# Nanobody substitutions against a bacterial four helix bundle protein

The target is a bacterial four helix bundle protein: MKINKLEDIEAWQRARKLVQEIYRITARDGFSKDFGLRDQIRRAAVSIMSSIAEGFGRRSNREFANFLNYSHGSTAEVQSHFYVALDQSYIEKKTFNSLYKQCDEISRMVLSLSKYLRKK

Starting nanobody, numbered sequentially along its chain: QVQLQESGGGLVQAGGSLRLSCAASGNIDDLEFMGWYRQAPGKEREFVAAIFDDGDATYADSVKGRFTISRDNAKNTVYLQMNSLKPEDTAVYYCASLLTGYWGQGTQVTVSS

Modelled complex:
Amino acid sequence: MKINKLEDIEAWQRARKLVQEIYRITARDGFSKDFGLRDQIRRAAVSIMSSIAEGFGRRSNREFANFLNYSHGSTAEVQSHFYVALDQSYIEKKTFNSLYKQCDEISRMVLSLSKYLRKK
Amino acid sequence: QVQLQESGGGLVQAGGSLRLSCAASGNIDDLEFMGWYRQAPGKEREFVAAIFDDGDATYADSVKGRFTISRDNAKNTVYLQMNSLKPEDTAVYYCASLLTGYWGQGTQVTVSS
């Protein structure tokens, strides 16, 4: 594996972009006033990034793989929150589909990397 | 260590097509998530397309509908079919093993107006 720093991890870069978008949409209109849901989805989204970063810092392949699994769990939590946002009409269906797919891609990446690390 | 070798770049007129190839060799630890990035002079490297080992693909908005990523797992090779090329597609195109951080040397694509 030729990953020398946190920023080299593609899943982390994708998660960073997802977090940026979540902060943007949760700062608007009615979504910004539902600070319970806003805070929960922001916290879960940031946890995607932070779990990858913490796992990378552990220097054990087993520990890194474990934290990547936590990141996958946080990604699923964000997807669950997107359903609530959709049902409250805080986001459009088009936005929901795009964000949900981005989460699926991140989830696949962290699980695939976790599997790679466990083979080592 | 994995080695990634791009080929198929060159000079093409606007509206034309090119097909890039990326052959993986050596100690191929994981080719599960492969992709293409590009870098134009004076610009940051940008994502173009990526493909999982089952063929599920993702594209940058700027290339959707014009570029197609594909792979031949038996040959450990990834392809980028580039149609309807524009001058703004001019860049060095890099192949990468995106999970493990291995990159090729790059191949130049130049689209003349």

All structures and changes in binding described here are computed predictions, not measurements.

## Round 1

The first substitutions are Leu98Glu and Tyr102His, both in CDR3. Leu98 rests against target Glu10, while Tyr102 lies on target Met1 and Lys2 and hydrogen-bonds to the Met1 backbone.

Bearing both, the nanobody is predicted to bind far less strongly, so the starting design remains the template. No reliable pose emerges. A carboxylate beside target Glu10 could be repelled, but its effect cannot be separated from losing the tyrosine.

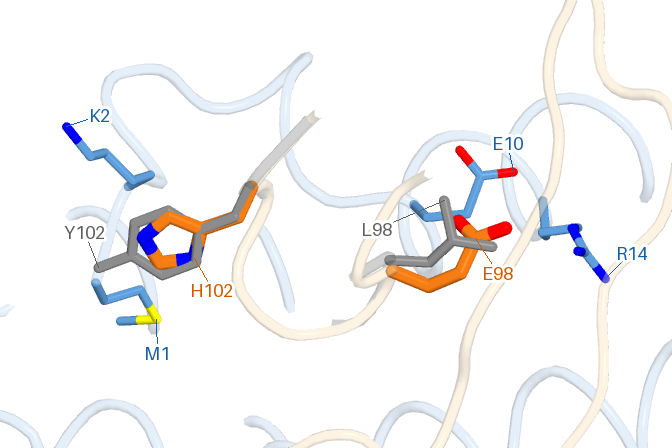
Leu98Glu and Tyr102His, with old side chains gray, new ones orange, and target Met1, Lys2, Glu10 and Arg14 blue. Throughout, dashed lines are the polar contacts of just the one model drawn; the discussion ignores those that don't recur across predictions.

## Round 2

Phe33Leu replaces a CDR1 ring that sits against target Met109.

Adding it is expected to tighten binding, and this becomes the template. Leu33 still meets Met109. Binder Leu99 trades target Met109 for Leu113, and CDR3 loses some contact with target Met1. The smaller side chain may fit this hydrophobic patch more comfortably.

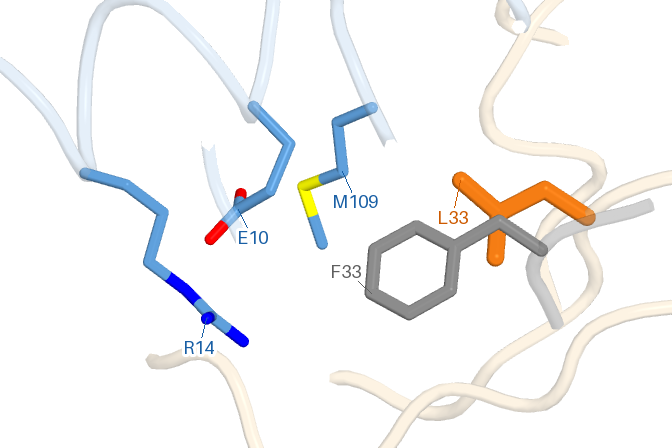
Phe33Leu with target Glu10, Arg14 and Met109.

## Round 3

Asp54Thr, in CDR2, changes a residue that forms a salt bridge with target Arg108.

The variant shows greatly reduced predicted binding and is set aside. It cannot be placed on the target with confidence, so the cause is uncertain. Beyond removing a charge, threonine brings a β-branch that this loop may accommodate poorly.

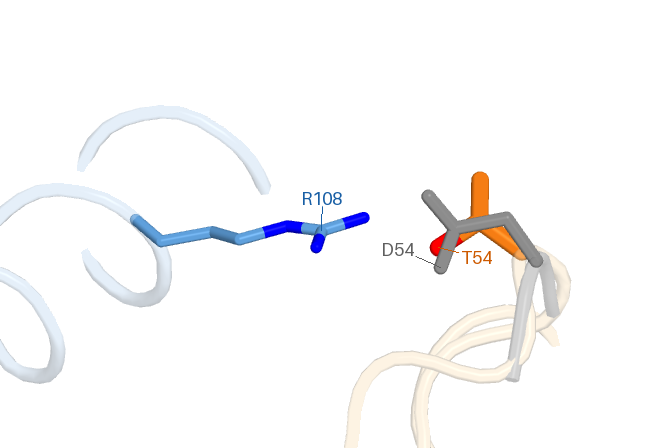
Asp54Thr with target Arg108, the variant overlaid on the template's pose.

## Round 4

Ala50Gln lengthens a CDR2 side chain that has no consistent contact with the target.

Its computed affinity comes out ahead of the template's, and Gln50 is kept. The amide reaches target Arg14 and makes a hydrogen bond, a plausible source of the gain. Binder Asp29 also picks up target Tyr116 and Lys120, although some packing on target Glu10, Met109 and Leu113 goes.

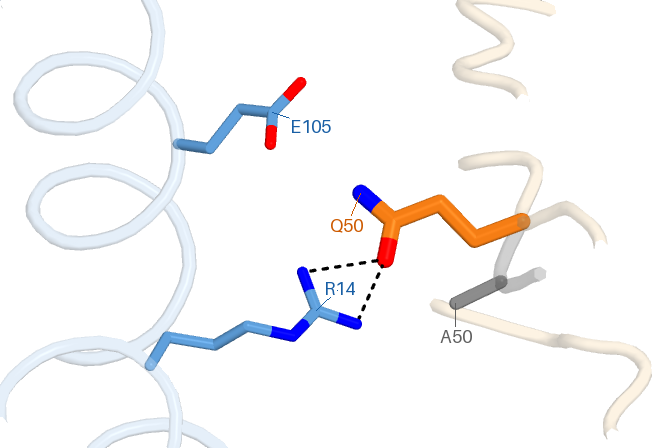
Ala50Gln with target Arg14 and Glu105.

## Round 5

Phe52Val and Asp53Ser come together in CDR2. Phe52 lies against target Arg108, which Asp53 only grazes.

The predicted consequence is much weaker binding, and the template stands. The nanobody adopts a different pose, in which neither new residue holds a contact. Losing the ring's broad surface against the arginine may be responsible, but neither substitution is tested alone.

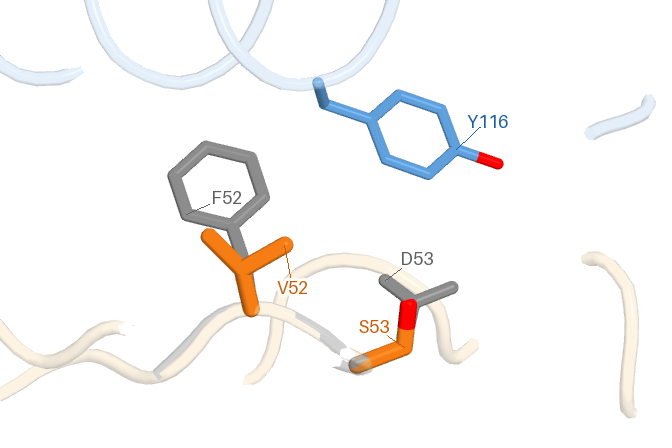
Phe52Val and Asp53Ser with target Tyr116, the template overlaid on the variant's pose.

## Round 6

Thr100Ser removes a methyl group in CDR3. Thr100 nestles against target Met1 and Tyr116 and shares a main-chain hydrogen bond with target Lys2.

The modelled interface is far worse than the template's, so threonine stays. Serine keeps the hydrogen bond but loses the packing, and binder Asp29 lets go of Tyr116, which bonds to binder Asp30 instead. The methyl probably helps seat the loop between Met1 and Tyr116.

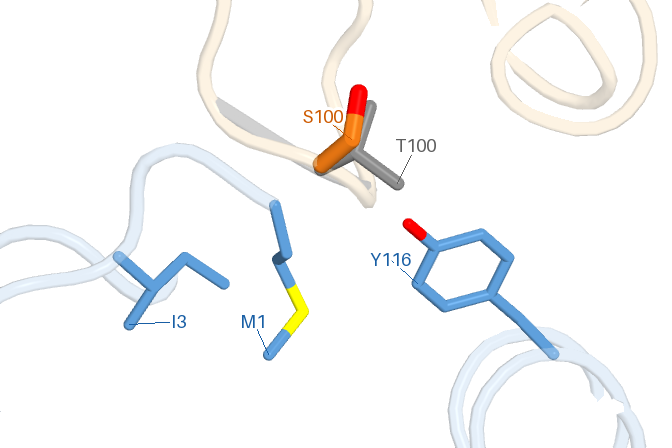
Thr100Ser with target Met1, Ile3 and Tyr116.

## Round 7

Gly101Asp adds a side chain where CDR3 just brushes target Lys2.

With this substitution, the nanobody is predicted to bind less strongly, and it is dropped. Asp101 leans on Lys2 but also sits near target Asp8, where repulsion between the acids likely outweighs the added contact.

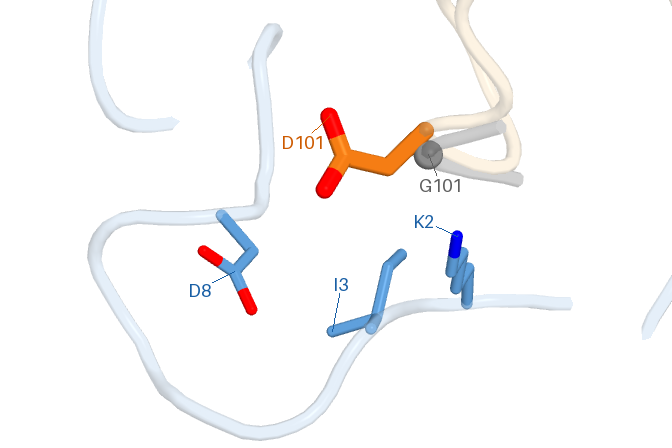
Gly101Asp with target Lys2, Ile3 and Asp8.

## Round 8

Leu99Ile and Gly101Ser are paired in CDR3. Leu99 contacts target Met109 and Ser112, while Gly101 hardly reaches target Lys2.

Adding the pair is expected to make binding tighter, and both enter the template. Ile99 keeps leucine's partners and adds target Leu113, Ser101 hydrogen-bonds to the backbone of target Asp8, and binder Leu98 regains target Glu10. Fuller hydrophobic packing, the uncharged hydrogen bond or both could account for the gain.

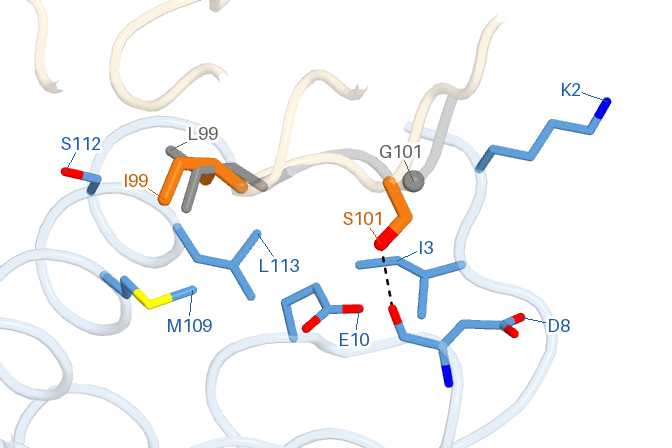
Leu99Ile and Gly101Ser with target Lys2, Asp8, Glu10, Met109, Ser112 and Leu113.

## Round 9

Next come Thr100Val and Ser101Asp. Thr100 engages target Met1, Lys2 and Tyr116, and Ser101 bonds to the main chain of target Asp8.

This variant shows sharply reduced binding in the prediction and is discarded. Valine preserves the packing, but the backbone bond to Lys2 disappears, and Asp101 again brings negative charge close to Asp8. Both may contribute, and valine's share is unknown.

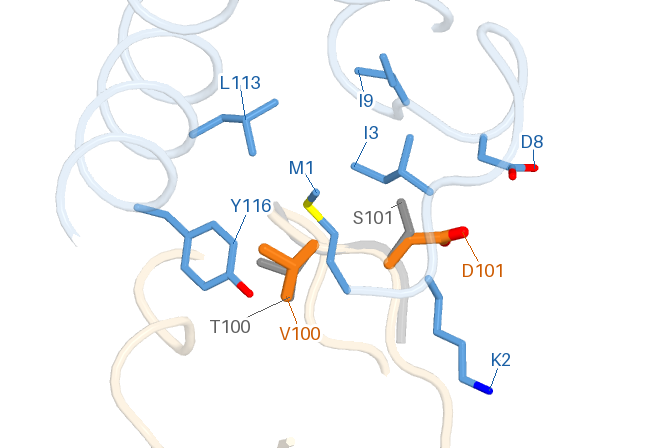
Thr100Val and Ser101Asp with target Met1, Lys2, Asp8 and Tyr116.

## Round 10

Ser101Ile exchanges the serine bonded to target Asp8 for a branched hydrophobic residue.

Its predicted affinity falls behind the template's, so serine remains. Ile101 contacts target Ile3 and Glu10, but the hydrogen bond is gone and binder Leu98 comes off Glu10. This suggests that bulk here interferes with neighbouring packing.

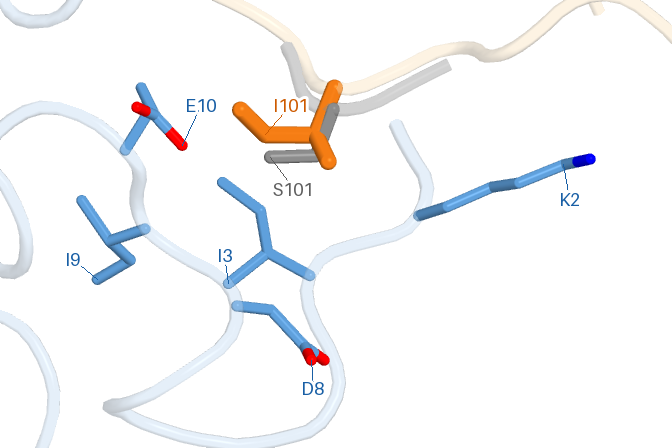
Ser101Ile with target Ile3, Asp8 and Glu10.

## Round 11

Leu33Phe restores the original CDR1 ring where leucine touches target Met109.

The computed consequence is greatly weakened binding, and leucine is retained. Phenylalanine also touches Met109, so the contacts do not explain the difference, though its direction agrees with round 2.

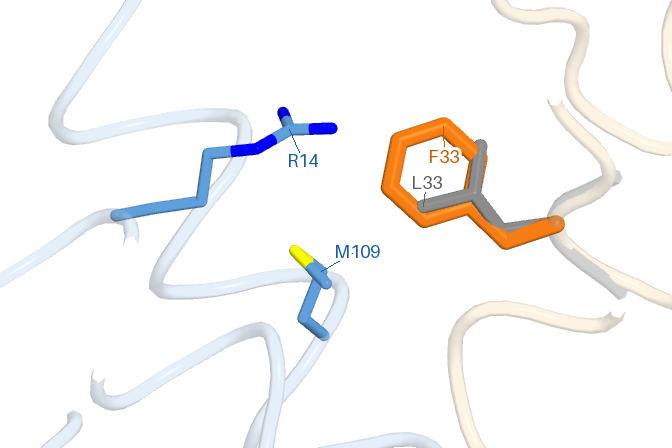
Leu33Phe with target Arg14 and Met109.

## Round 12

Thr100Phe and Tyr102Ile alter the CDR3 residues that hold target Met1 and Lys2. Thr100 also meets target Tyr116.

The interface is predicted to be much poorer than the template's, and neither is kept. Phe100 adds target Leu113 to threonine's contacts, but Ile102 loses Lys2 and the hydrogen bond to Met1, which now bonds to binder Gln1. CDR1's salt bridges to target Lys115 and Lys120 also break, as does the bond from binder Tyr37 to target Arg14. The large ring may shift the nanobody, or the missing tyrosine may loosen it.

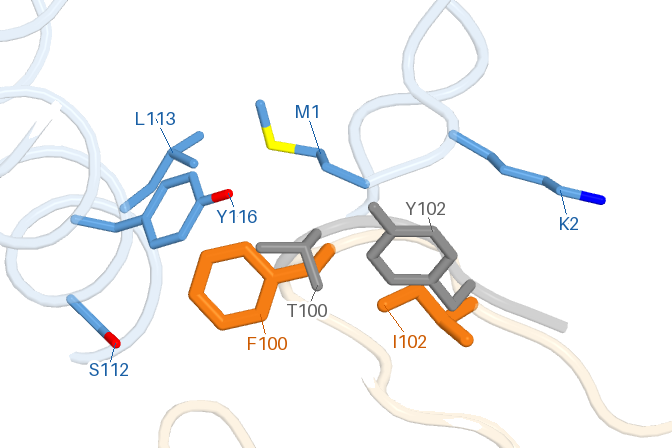
Thr100Phe and Tyr102Ile with target Met1, Lys2, Leu113 and Tyr116.

## Round 13

Asp54Asn and Ser101Ala affect, respectively, a salt bridge to target Arg108 and the hydrogen bond to target Asp8.

Bearing both, the nanobody is predicted to bind about as strongly as before, and the template is unchanged. Both new residues only skim the target, and binder Leu98 leaves target Glu10. Neither polar interaction seems essential, so round 3 may reflect threonine's shape more than the lost charge.

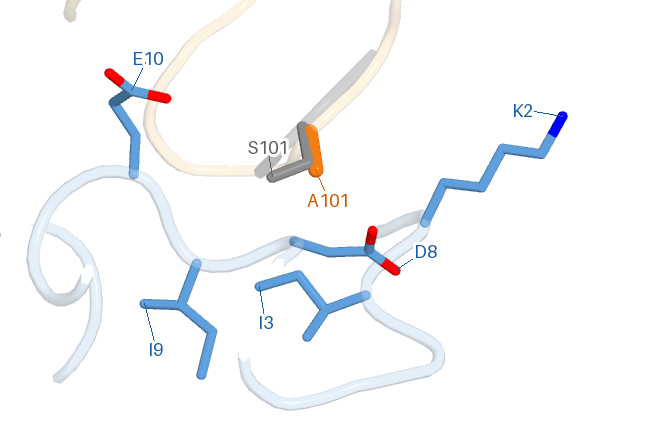
Ser101Ala with target Lys2, Ile3, Asp8 and Glu10.

## Round 14

Ala57Thr enlarges a CDR2 residue with no stable partner on the target.

Adding it is expected to make little difference to binding, and it is not carried forward. Thr57 grazes target Lys101, while binder Glu32 loses its salt bridge to target Lys115. Position 57 is probably too peripheral to matter much.

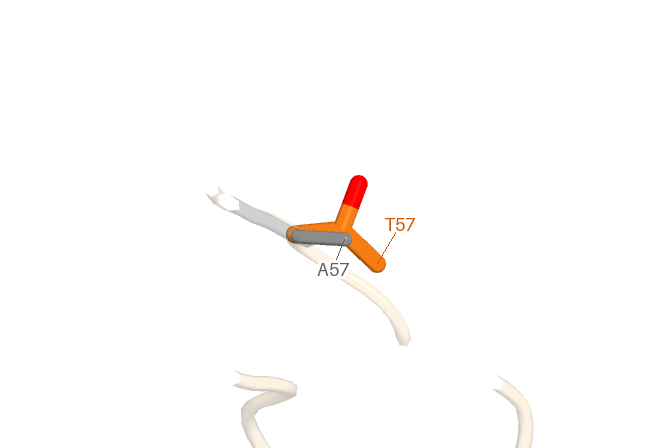
Ala57Thr, with no target residue near enough to draw.

## Round 15

Asp29Tyr and Leu33Arg both fall in CDR1. Asp29 rests on and hydrogen-bonds to target Tyr116 and pairs with target Lys120, while Leu33 covers target Met109.

The variant shows far weaker predicted binding, leaving the template in place. There is no trustworthy pose to inspect. Losing the salt bridge or pressing a charge against methionine could each be costly.

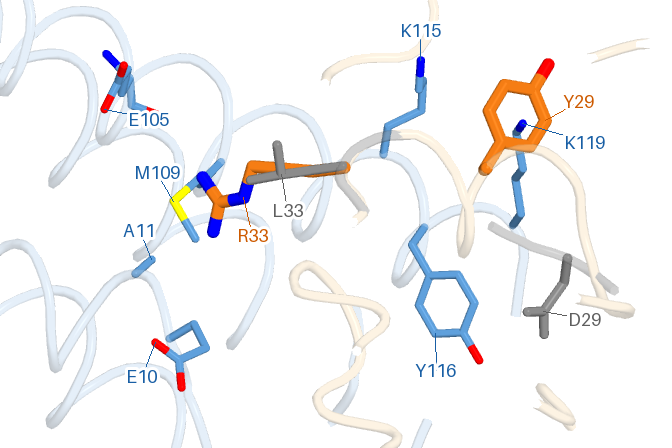
Asp29Tyr and Leu33Arg overlaid on the template's pose, with target Glu10, Glu105, Met109, Lys115 and Tyr116.

## Round 16

Ile28Asp puts an acid at a CDR1 position that makes no lasting target contact.

Its computed affinity comes out roughly even with the template's, and isoleucine stays. Asp28 finds no partner either, which presumably explains why so large a chemical change is tolerated.

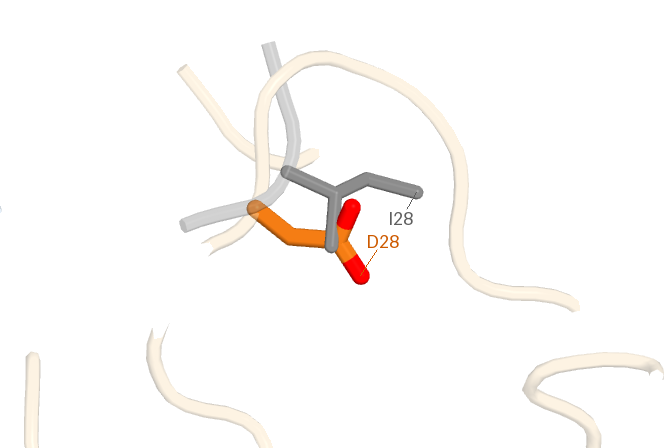
Ile28Asp, with no target residue within drawing range.

## Round 17

Asp30Tyr replaces a CDR1 acid lying against target Tyr116.

The predicted consequence is weaker binding, so the template holds. Tyr30 spreads over target Lys115, Tyr116 and Lys119, but binder Asp29 loses its salt bridge to target Lys120. This lysine-rich stretch seems to prefer negative charge to extra aromatic surface.

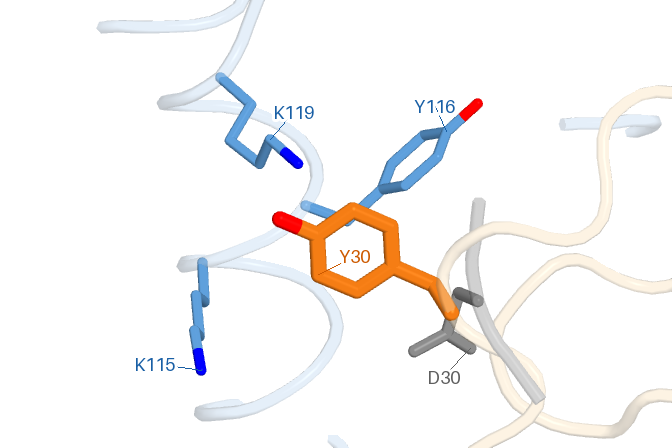
Asp30Tyr with target Lys115, Tyr116 and Lys119.

## The final design

The best design is the template from round 8, carrying Phe33Leu, Ala50Gln, Leu99Ile and Gly101Ser. It is predicted to bind far better than the starting nanobody, with a confidently modelled interface.

Final sequence: QVQLQESGGGLVQAGGSLRLSCAASGNIDDLELMGWYRQAPGKEREFVAQIFDDGDATYADSVKGRFTISRDNAKNTVYLQMNSLKPEDTAVYYCASLITSYWGQGTQVTVSS

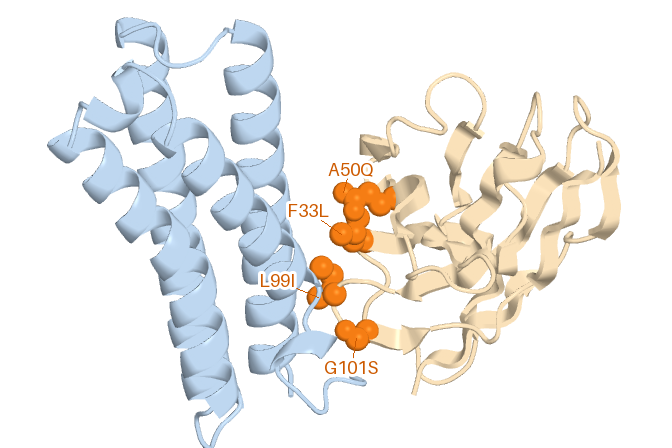
The final complex, with the target pale blue, the nanobody pale orange and the substituted side chains as orange spheres.

## What this target wants from a binder

On the hydrophobic patch around target Met109 and Leu113, the predictions favor aliphatic side chains: leucine over phenylalanine at binder position 33, and isoleucine at 99, though that was introduced only alongside Ser101. At the target's N-terminus they favor binder Thr100, whose methyl appears important, and a small, uncharged residue at 101. Binder Leu98, Tyr102 and Phe52 look worth preserving, although each was changed only as part of a pair.

Around this core, they favor binder Gln50, which in the final model bonds to target Arg14 and Glu105, and acids at 29 and 30 near target Tyr116 and its neighbouring lysines. Binder Asp54 and Asp56 pair with target Arg108, though asparagine seems acceptable at 54. Positions 28 and 57 tolerate the substitutions tried.

The predictions argue against an acid facing target Asp8, bulk at binder position 101 and threonine at 54. Larger side chains at 30 and 101 touch more of the target yet lower the predicted affinity, so added contact has to be weighed against the interactions it displaces.